The starting design was an 81-residue helical minibinder set against the loops and strands of a cyclophilin TM1367-like domain-containing protein from a Euryarchaeota archaeon. All structures and binding outcomes here were computed, not measured.

Target sequence: MKLEISIDGVGPISAEIDETGTETVEELKKSLPLRSTVNRWGSEIYFYVDFKAPLENGARSEMKVGEIAYWPNGPAIAIFFGPTPASSDDKPMAASDCNVIGTVEASPDMLSGARDGASIKVKHI

Starting binder sequence: QIDLSVFKDPKFKKKKKELRKDPKFKELAEENPDFAILLFSALQVKFSKSDEEFEKLVSEAEGNLSKDEFKEFIKIIKKAQ

Predicted complex (target, then binder):
């Protein structure tokens, strides 16, 4: 499944979501299209969503550059593109365990332009 | 910006690993999403020695955390030295 993620100041990017049949991905599909606001946290952006899903098998806090994940504690969708305040090295680390749902097609340089409070829109394409 | 030299400090690295496994940390992080976000941000800024940014984060934590959450936040920050 492909999403278009439009971030003010960055422009549209795409994400490839793994259709594994999880509750997380099913709730995400039902929530689209959505609007939210960017929260910046080091080299991570996250935006709150209004759906709940449990932690899934393979949930983790250790992330890879370019991963998009669902953060149950928000609840929020997060995009990782470098180290965060939770990191212990140059790799991304979430504040707590997340369900990784796919990858974004955008460079860290592009995502670094996302400012705290920027408008974000997400739709299926 | 995150100061990458902070990641190499063994005390800071060890503290983060212990926190993620601590049942009290997990409880508060699940209760209030701001707890973990503000705590890790404050620890990072504390180790980078930016007193002005640290005071701003502590003030934000006081406004966004419950009294019990804030007490634990401060306790963790003081023990990180």
């Amino acid at each position: 499944m492909k999403l278009e993620i439009s971030i003010d100041g960055v422009g549209p990017i795409s994400a490839e979501i793994d259709e594994t049949g999880t509750e997380t991905v099913e709730e995400l599909k039902k929530s689209l299209p959505l609007r939210s606001t960017v929260n910046r946290w080091g080299s991570e952006i996250y935006f709150y969503v209004d759906f709940k899903a449990p932690l899934e098998n393979g949930a983790r806090s250790e992330m890879k550059v370019g991963e998009i994940a669902y953060w149950p504690n928000g609840p929020a969708i997060a995009i990782f593109f470098g180290p965060t305040p939770a990191s212990s090295d140059d790799k991304p680390m979430a504040a707590s365990d997340c369900n990784v749902i796919g990858t974004v097609e955008a460079s860290p340089d592009m995502l670094s332009g996302a400012r705290d409070g920027a408008s974000i829109k997400v739709k299926h394409i | 910006q995150i100061d990458l030299s902070v990641f190499k400090d063994p005390k800071f690295k060890k503290k983060k690993k212990e926190l993620r496994k601590d049942p009290k940390f997990k409880e508060l992080a699940e209760e209030n999403p701001d707890f973990a976000i503000l705590l890790f941000s404050a620890l990072q800024v504390k180790f980078s020695k930016s007193d002005e940014e640290f005071e701003k984060l502590v003030s934000e934590a006081e406004g966004n955390l419950s009294k019990d959450e804030f007490k634990e936040f401060i306790k963790i920050i003081k023990k990180a030295q």

The binder's fourth helix lay across the target's aromatic residues, with Pro33 on Trp71, Ile37 on Trp41, Tyr46 and Trp71, and Phe40 against Trp41, Pro85, Ala86 and Ala95. Binder Phe7, Lys13, Lys16 and Arg20 lined the target loop running from Pro83 to Met93. Each round edited the parent sequence, meaning the best design so far, and was compared with it.

The first round made Ser41Val, and predicted binding was essentially unchanged. Serine had hydrogen-bonded to target Trp41, whereas valine packed against that ring and Pro85. Binder Gln44 also lost its contact with Pro85, so gains and losses may have cancelled. The starting design remained the parent.

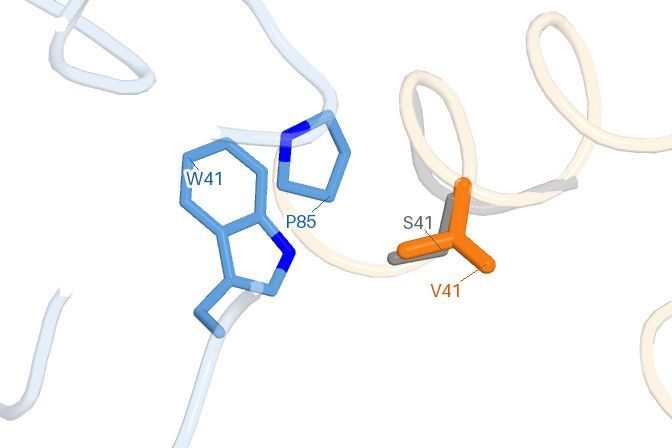
Ser41Val beside target Trp41 and Pro85, with the old side chain gray, the new one orange and target residues blue. Throughout, dashed lines are the polar contacts of just the one model drawn; some don't hold up in repeat predictions, and the text doesn't count them.

Ile2Val, in round 2, left predicted affinity about the same and was not kept. Isoleucine had only grazed target Gly42, Ser43 and Pro83 through Pro85, and the shorter valine made no lasting contact. Binder Ala29 and Pro33 also let go of target Asn73, at no apparent cost.

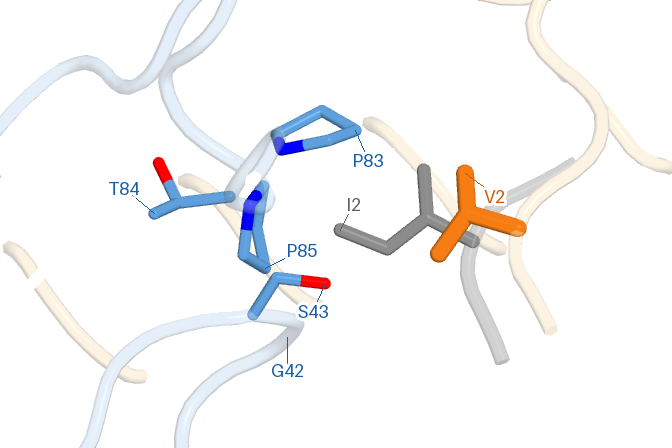
Ile2Val near target Gly42, Ser43 and Pro83 through Pro85.

With Ala36Arg in round 3, predicted binding was far weaker. The alanine had sat on the fourth helix, just within reach of target Trp41 and Ala95. The variant could not be placed reliably on the target, plausibly because a long, charged side chain did not fit that space.

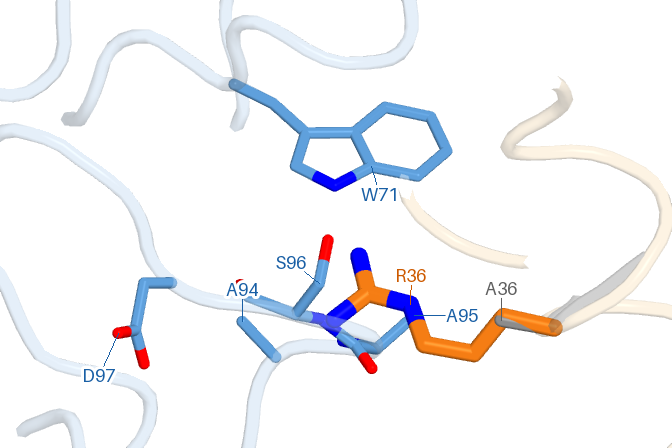
Ala36Arg laid onto the parent's pose, near target Trp71 and Ala94 through Asp97.

Round 4 tried Gln44His, and the modelled interface improved. Both side chains packed on target Pro85, so the contacts alone did not explain the gain, although a flat imidazole may rest against a proline ring better than a flexible amide does. This variant became the parent sequence.

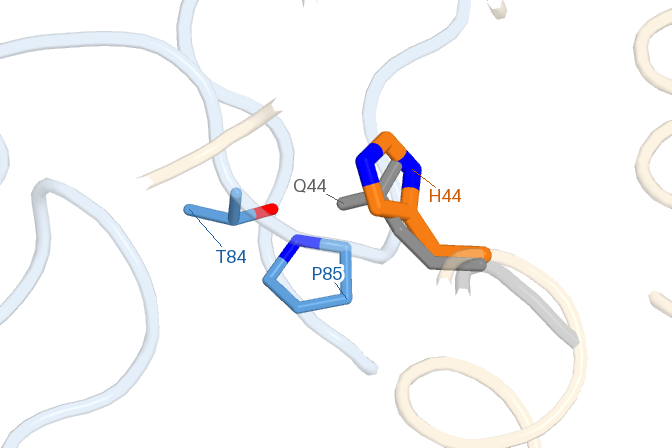
Gln44His beside target Thr84 and Pro85.

Round 5 combined His44Gln/Lys67Glu, and predicted affinity decreased. The restored glutamine still touched target Pro85, while position 67, on the sixth helix, stayed clear of the target. The result agreed with a preference for histidine at 44, though the charge reversal may have contributed. His44 stayed.

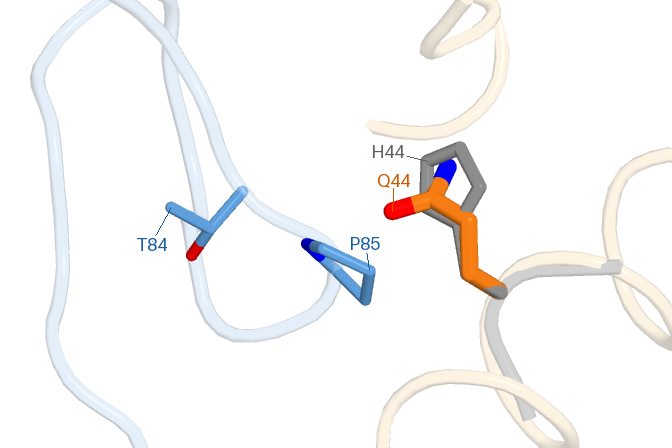
His44Gln beside target Thr84 and Pro85.

The Phe12Ile/Lys13Leu/Phe40Arg variant of round 6 was predicted to bind much more weakly. No dependable binding arrangement emerged. In the parent, Phe12 and Lys13 only brushed the target, whereas Phe40 nestled among target Trp41, Pro85, Ala86 and Ala95. A charge in that nonpolar site was the likeliest problem, though it was not tested alone.

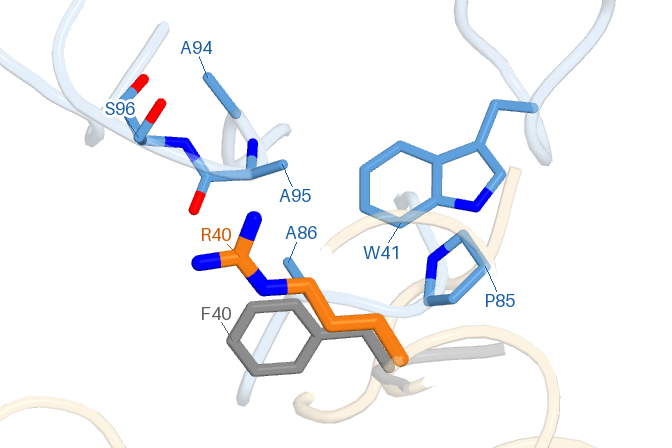
Phe40Arg laid onto the parent's pose, among target Trp41, Pro85, Ala86 and Ala95.

In round 7, Phe12Leu/Phe40Ala sharply reduced predicted binding. Again the binder's placement was uncertain. Alanine would leave most of the Phe40 site empty, suggesting a need for nonpolar bulk there. However, this variant and the previous one both also removed the ring at position 12, so the two positions could not be separated.

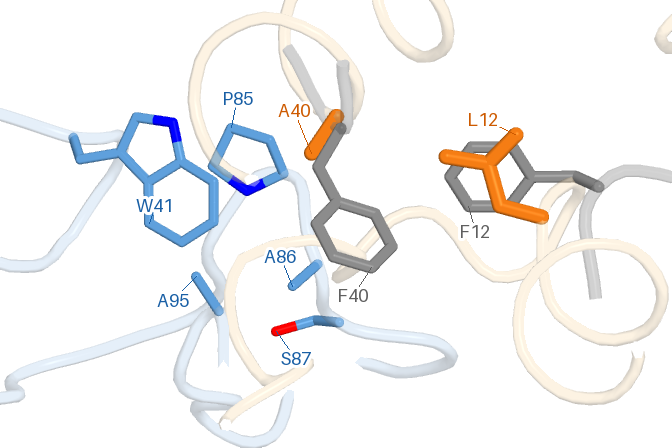
Phe40Ala and Phe12Leu laid onto the parent's pose, near target Trp41, Pro85 through Ser87 and Ala95.

Ile2Thr/Phe7Asn followed in round 8, with little change in predicted binding. Thr2 gave up the packing that isoleucine made in this parent on target Gly42 and Pro83 through Pro85. Asn7 merely skimmed target Ser88, where phenylalanine had covered Pro83 and Ser87 through Asp89. Binder Val6 moved onto Pro83, Ser88 and Asp89, perhaps compensating. The parent was retained.

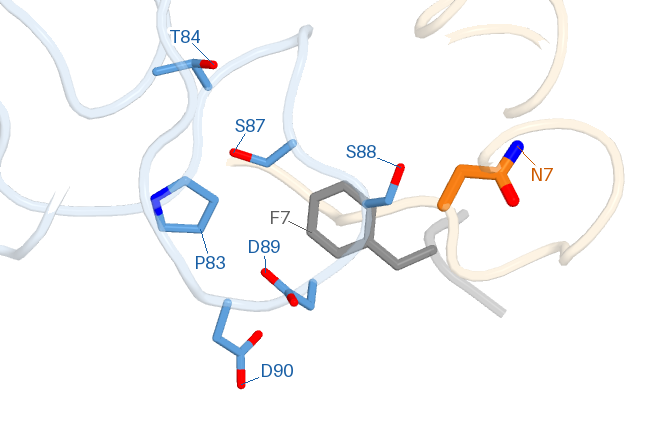
Phe7Asn near target Pro83 and Ser87 through Asp90.

Round 9 used Phe7Asn/Glu30Tyr, and the modelled interface deteriorated. This time Asn7 hydrogen-bonded to the backbone of target Thr84 and touched Ser87 and Asp89. Binder Leu4 reached Thr84, but Ile2 lost much of its packing. Tyr30, like the glutamate, hardly met target Asn73. Since Asn7 had been tolerated in round 8, either the tyrosine or the different arrangement of the N-terminus could have been responsible. Both edits were dropped.

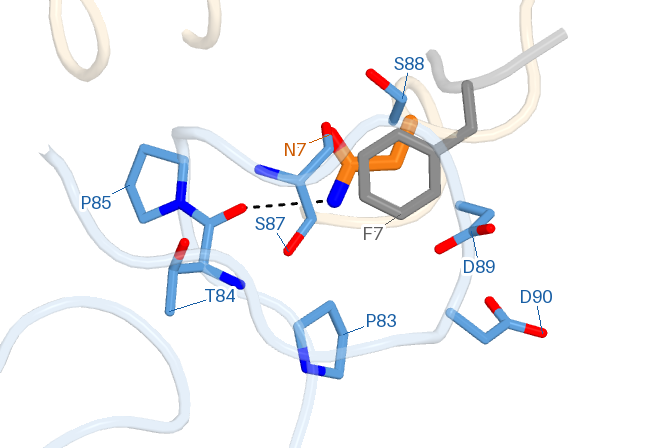
Phe7Asn near target Thr84, Ser87 and Asp89.

For Arg20Trp/Pro33Leu/Ile37Thr in round 10, predicted affinity fell steeply. The complex could not be modelled with confidence. In the parent, Arg20 lay on target Met93 and hydrogen-bonded to the Ala94 backbone, Pro33 touched Trp71 and Gly74, and Ile37 covered Trp41, Tyr46 and Trp71. A bulky tryptophan might have crowded the loop, or a small, polar threonine might have suited the aromatic patch poorly.

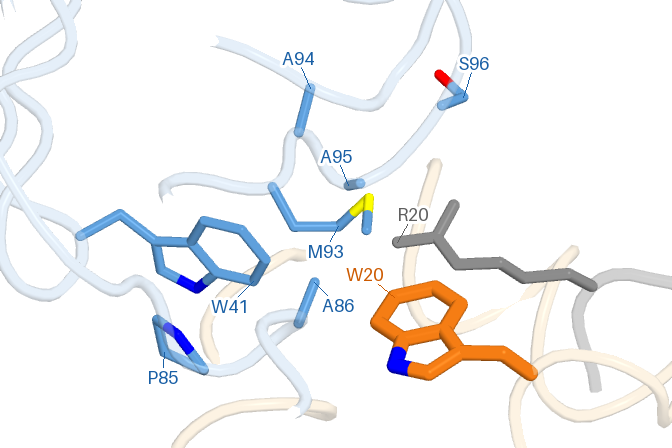
Arg20Trp near target Ala86, Met93 and Ala94.

Round 11 brought Ile2Leu/Arg20His/Pro33Leu, and predicted binding was stronger. Leu33 extended the proline's contacts to target Tyr46 and Asn73, and its backbone hydrogen-bonded to that of Asn73, something a residue with a free amide NH can do more readily. Leu2 stayed on target Pro83 through Pro85, while His20 lost the arginine's contacts.

Nearby, binder Asp34 gained a hydrogen bond to target Tyr48, and Ala36 and Ile37 settled on Ala95, although Ile37 lost Trp71 and its backbone bond to Trp41. Leu33 was the most plausible contributor, which pointed toward Trp20 or Thr37 as the trouble in round 10. All three edits entered the parent sequence.

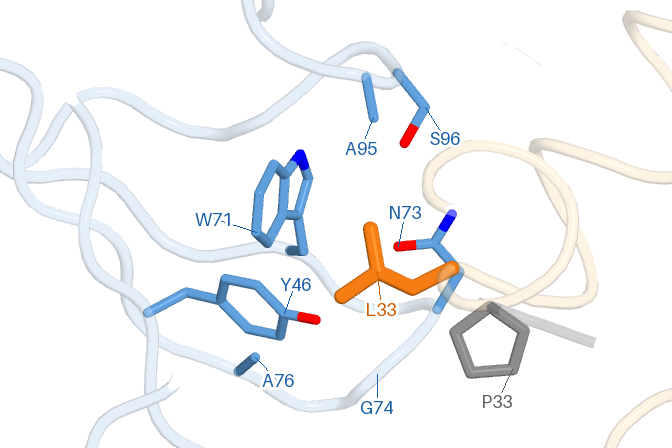
Pro33Leu beside target Tyr46, Trp71, Asn73 and Gly74.

With Phe12Leu/Ala29Pro in round 12, the modelled interface deteriorated severely. No trustworthy placement was found. Ala29 had hydrogen-bonded through its backbone to target Asn73, and proline could have distorted the third helix that carried it. Phe12 had only grazed target Ser87, yet every variant without a ring there had fared badly, so it too remained a suspect.

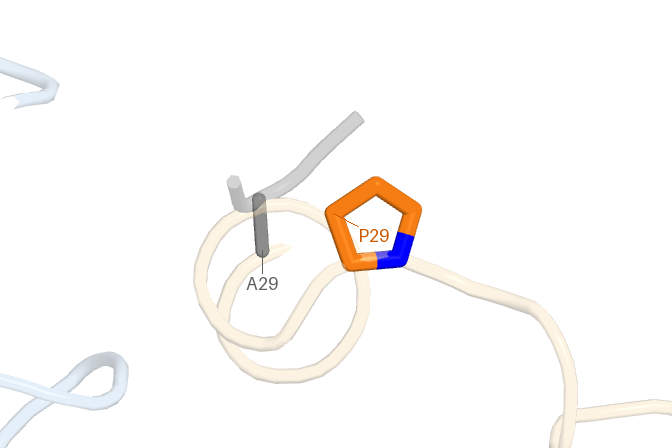
Ala29Pro laid onto the parent's pose, with no target residue close enough to be drawn.

In round 13, Phe12Tyr/Glu30Gln increased predicted affinity. Tyrosine kept the ring and added a hydroxyl, and it now hydrogen-bonded to the backbone of target Pro85. Gln30 lightly touched target Leu55, Asn73, Ser96 and Asp97, and removing a negative charge near that aspartate may also have helped. The pair was carried forward, with the credit undivided.

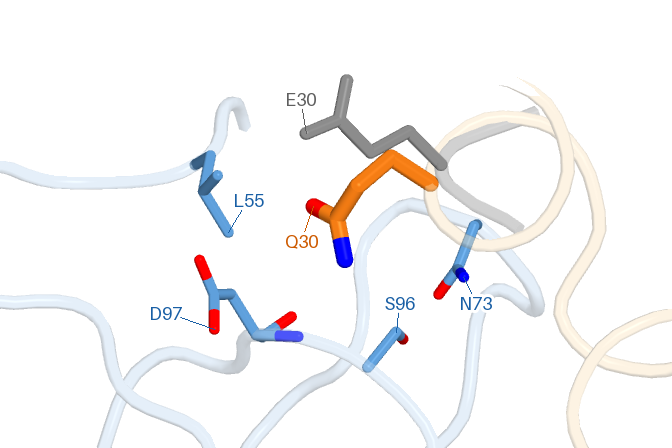
Glu30Gln near target Leu55, Asn73, Ser96 and Asp97.

The round 14 variant, Lys16Ile/Lys56Arg, was predicted to bind much more tightly. Lys16 had hydrogen-bonded to the target backbone from Pro85 to Ser87, whereas isoleucine simply packed on Ser88. Its neighbours took up the loop: binder Lys13 bonded to the Ser88 backbone, Lys17 packed on Ser88, and His20 bonded to the Ala86 backbone. Binder Leu33 lost touch with target Tyr46.

Position 56 had no lasting target contact before or after, so a better seating of the second helix around Ile16 was the likelier explanation. Both edits joined the parent sequence.

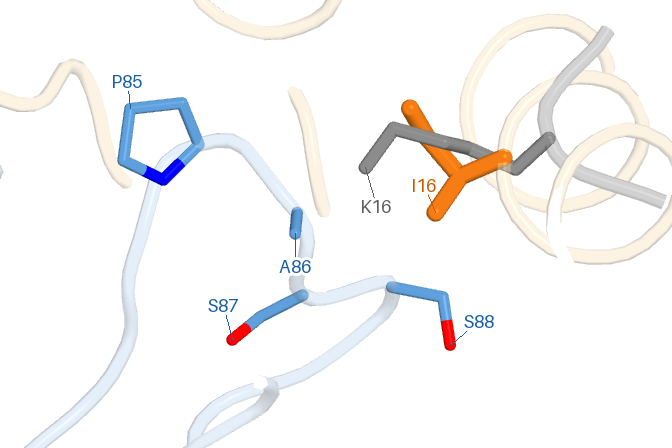
Lys16Ile beside target Pro85 through Ser88.

Round 15 made Leu2Thr/Asp34Met/Ser41Ala, and predicted binding was reduced. Thr2 packed on and hydrogen-bonded to target Pro83 but left Gly42, Thr84 and Pro85. Met34 and Ala41 made only glancing contacts, forfeiting hydrogen bonds to target Tyr48 and Trp41, and binder Ile37 regained its backbone bond to Trp41. Thr2 and the loss of Ser41 had each been tolerated in earlier variants, making Asp34Met a reasonable suspect. The parent stood.

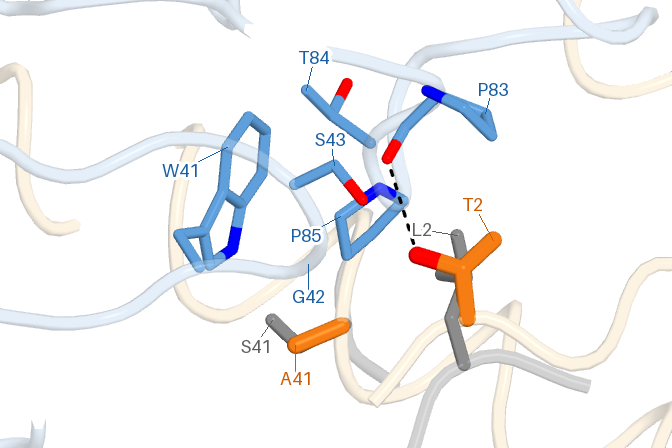
Leu2Thr and Ser41Ala near target Trp41, Gly42 and Pro83 through Pro85.

His20Arg/Leu33Phe/Ile37Glu, in round 16, gave weaker predicted binding. Arg20 kept the histidine's contacts and added a hydrogen bond to target Ser88. Phe33 packed on target Tyr46, Trp71 and Ala95 but left Asn73 and Gly74, and Glu37 hydrogen-bonded to Tyr46 while losing Ala95. Binder Gln30 gained contacts with target Asn73 and Asp97, but the bonds from Ala29 to Asn73 and Asp34 to Tyr48 disappeared. These losses, and a carboxylate placed among aromatic rings, probably outweighed the gains.

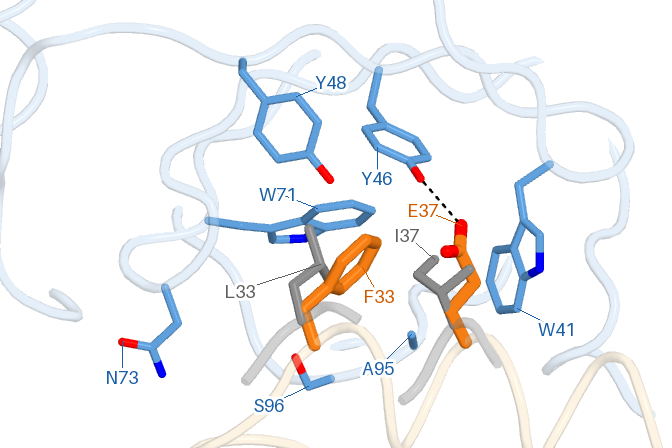
Leu33Phe and Ile37Glu among target Trp41, Tyr46, Trp71, Asn73 and Ala95.

The best design was therefore the round 14 variant, carrying Ile2Leu/Phe12Tyr/Lys16Ile/Arg20His/Glu30Gln/Pro33Leu/Gln44His/Lys56Arg. Its interface was modelled with confidence, and its predicted binding was far stronger than that of the starting design.

Final binder sequence: QLDLSVFKDPKYKKKIKELHKDPKFKELAQENLDFAILLFSALHVKFSKSDEEFERLVSEAEGNLSKDEFKEFIKIIKKAQ

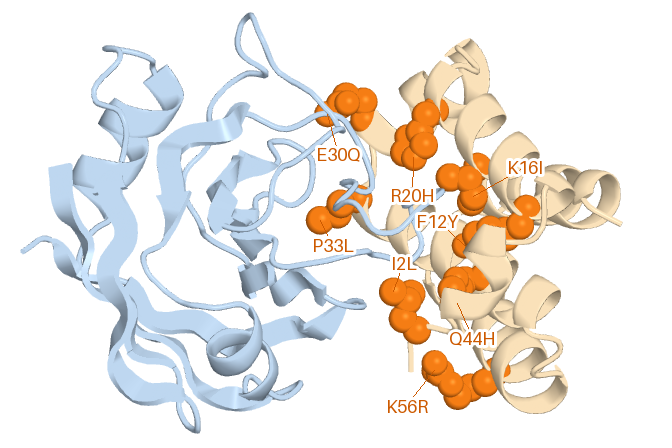
The final complex, with the target pale blue, the binder pale orange and side chains that differ from the start as orange spheres.

For this target, the predictions favored a nonpolar helix face over Trp41, Tyr46, Trp71 and Ala95, built from binder Leu33, a small Ala36, Ile37 and an aromatic Phe40. Around it they favored His44 on target Pro85, Asp34 bonding to Tyr48, and a neutral Gln30 by Leu55 and Asp97. Along the target's Pro85 to Ser88 loop, the preferred binder packed with Ile16 and reached backbone groups with Tyr12, Lys13 and His20. Binder positions 2, 7 and 41 tolerated some change.

The predictions argued against arginine at binder position 36. Less certainly, because these edits came in combinations, they disfavored polar or charged residues at 37, a small or charged residue at 40, proline at 29, and losing the ring at 12.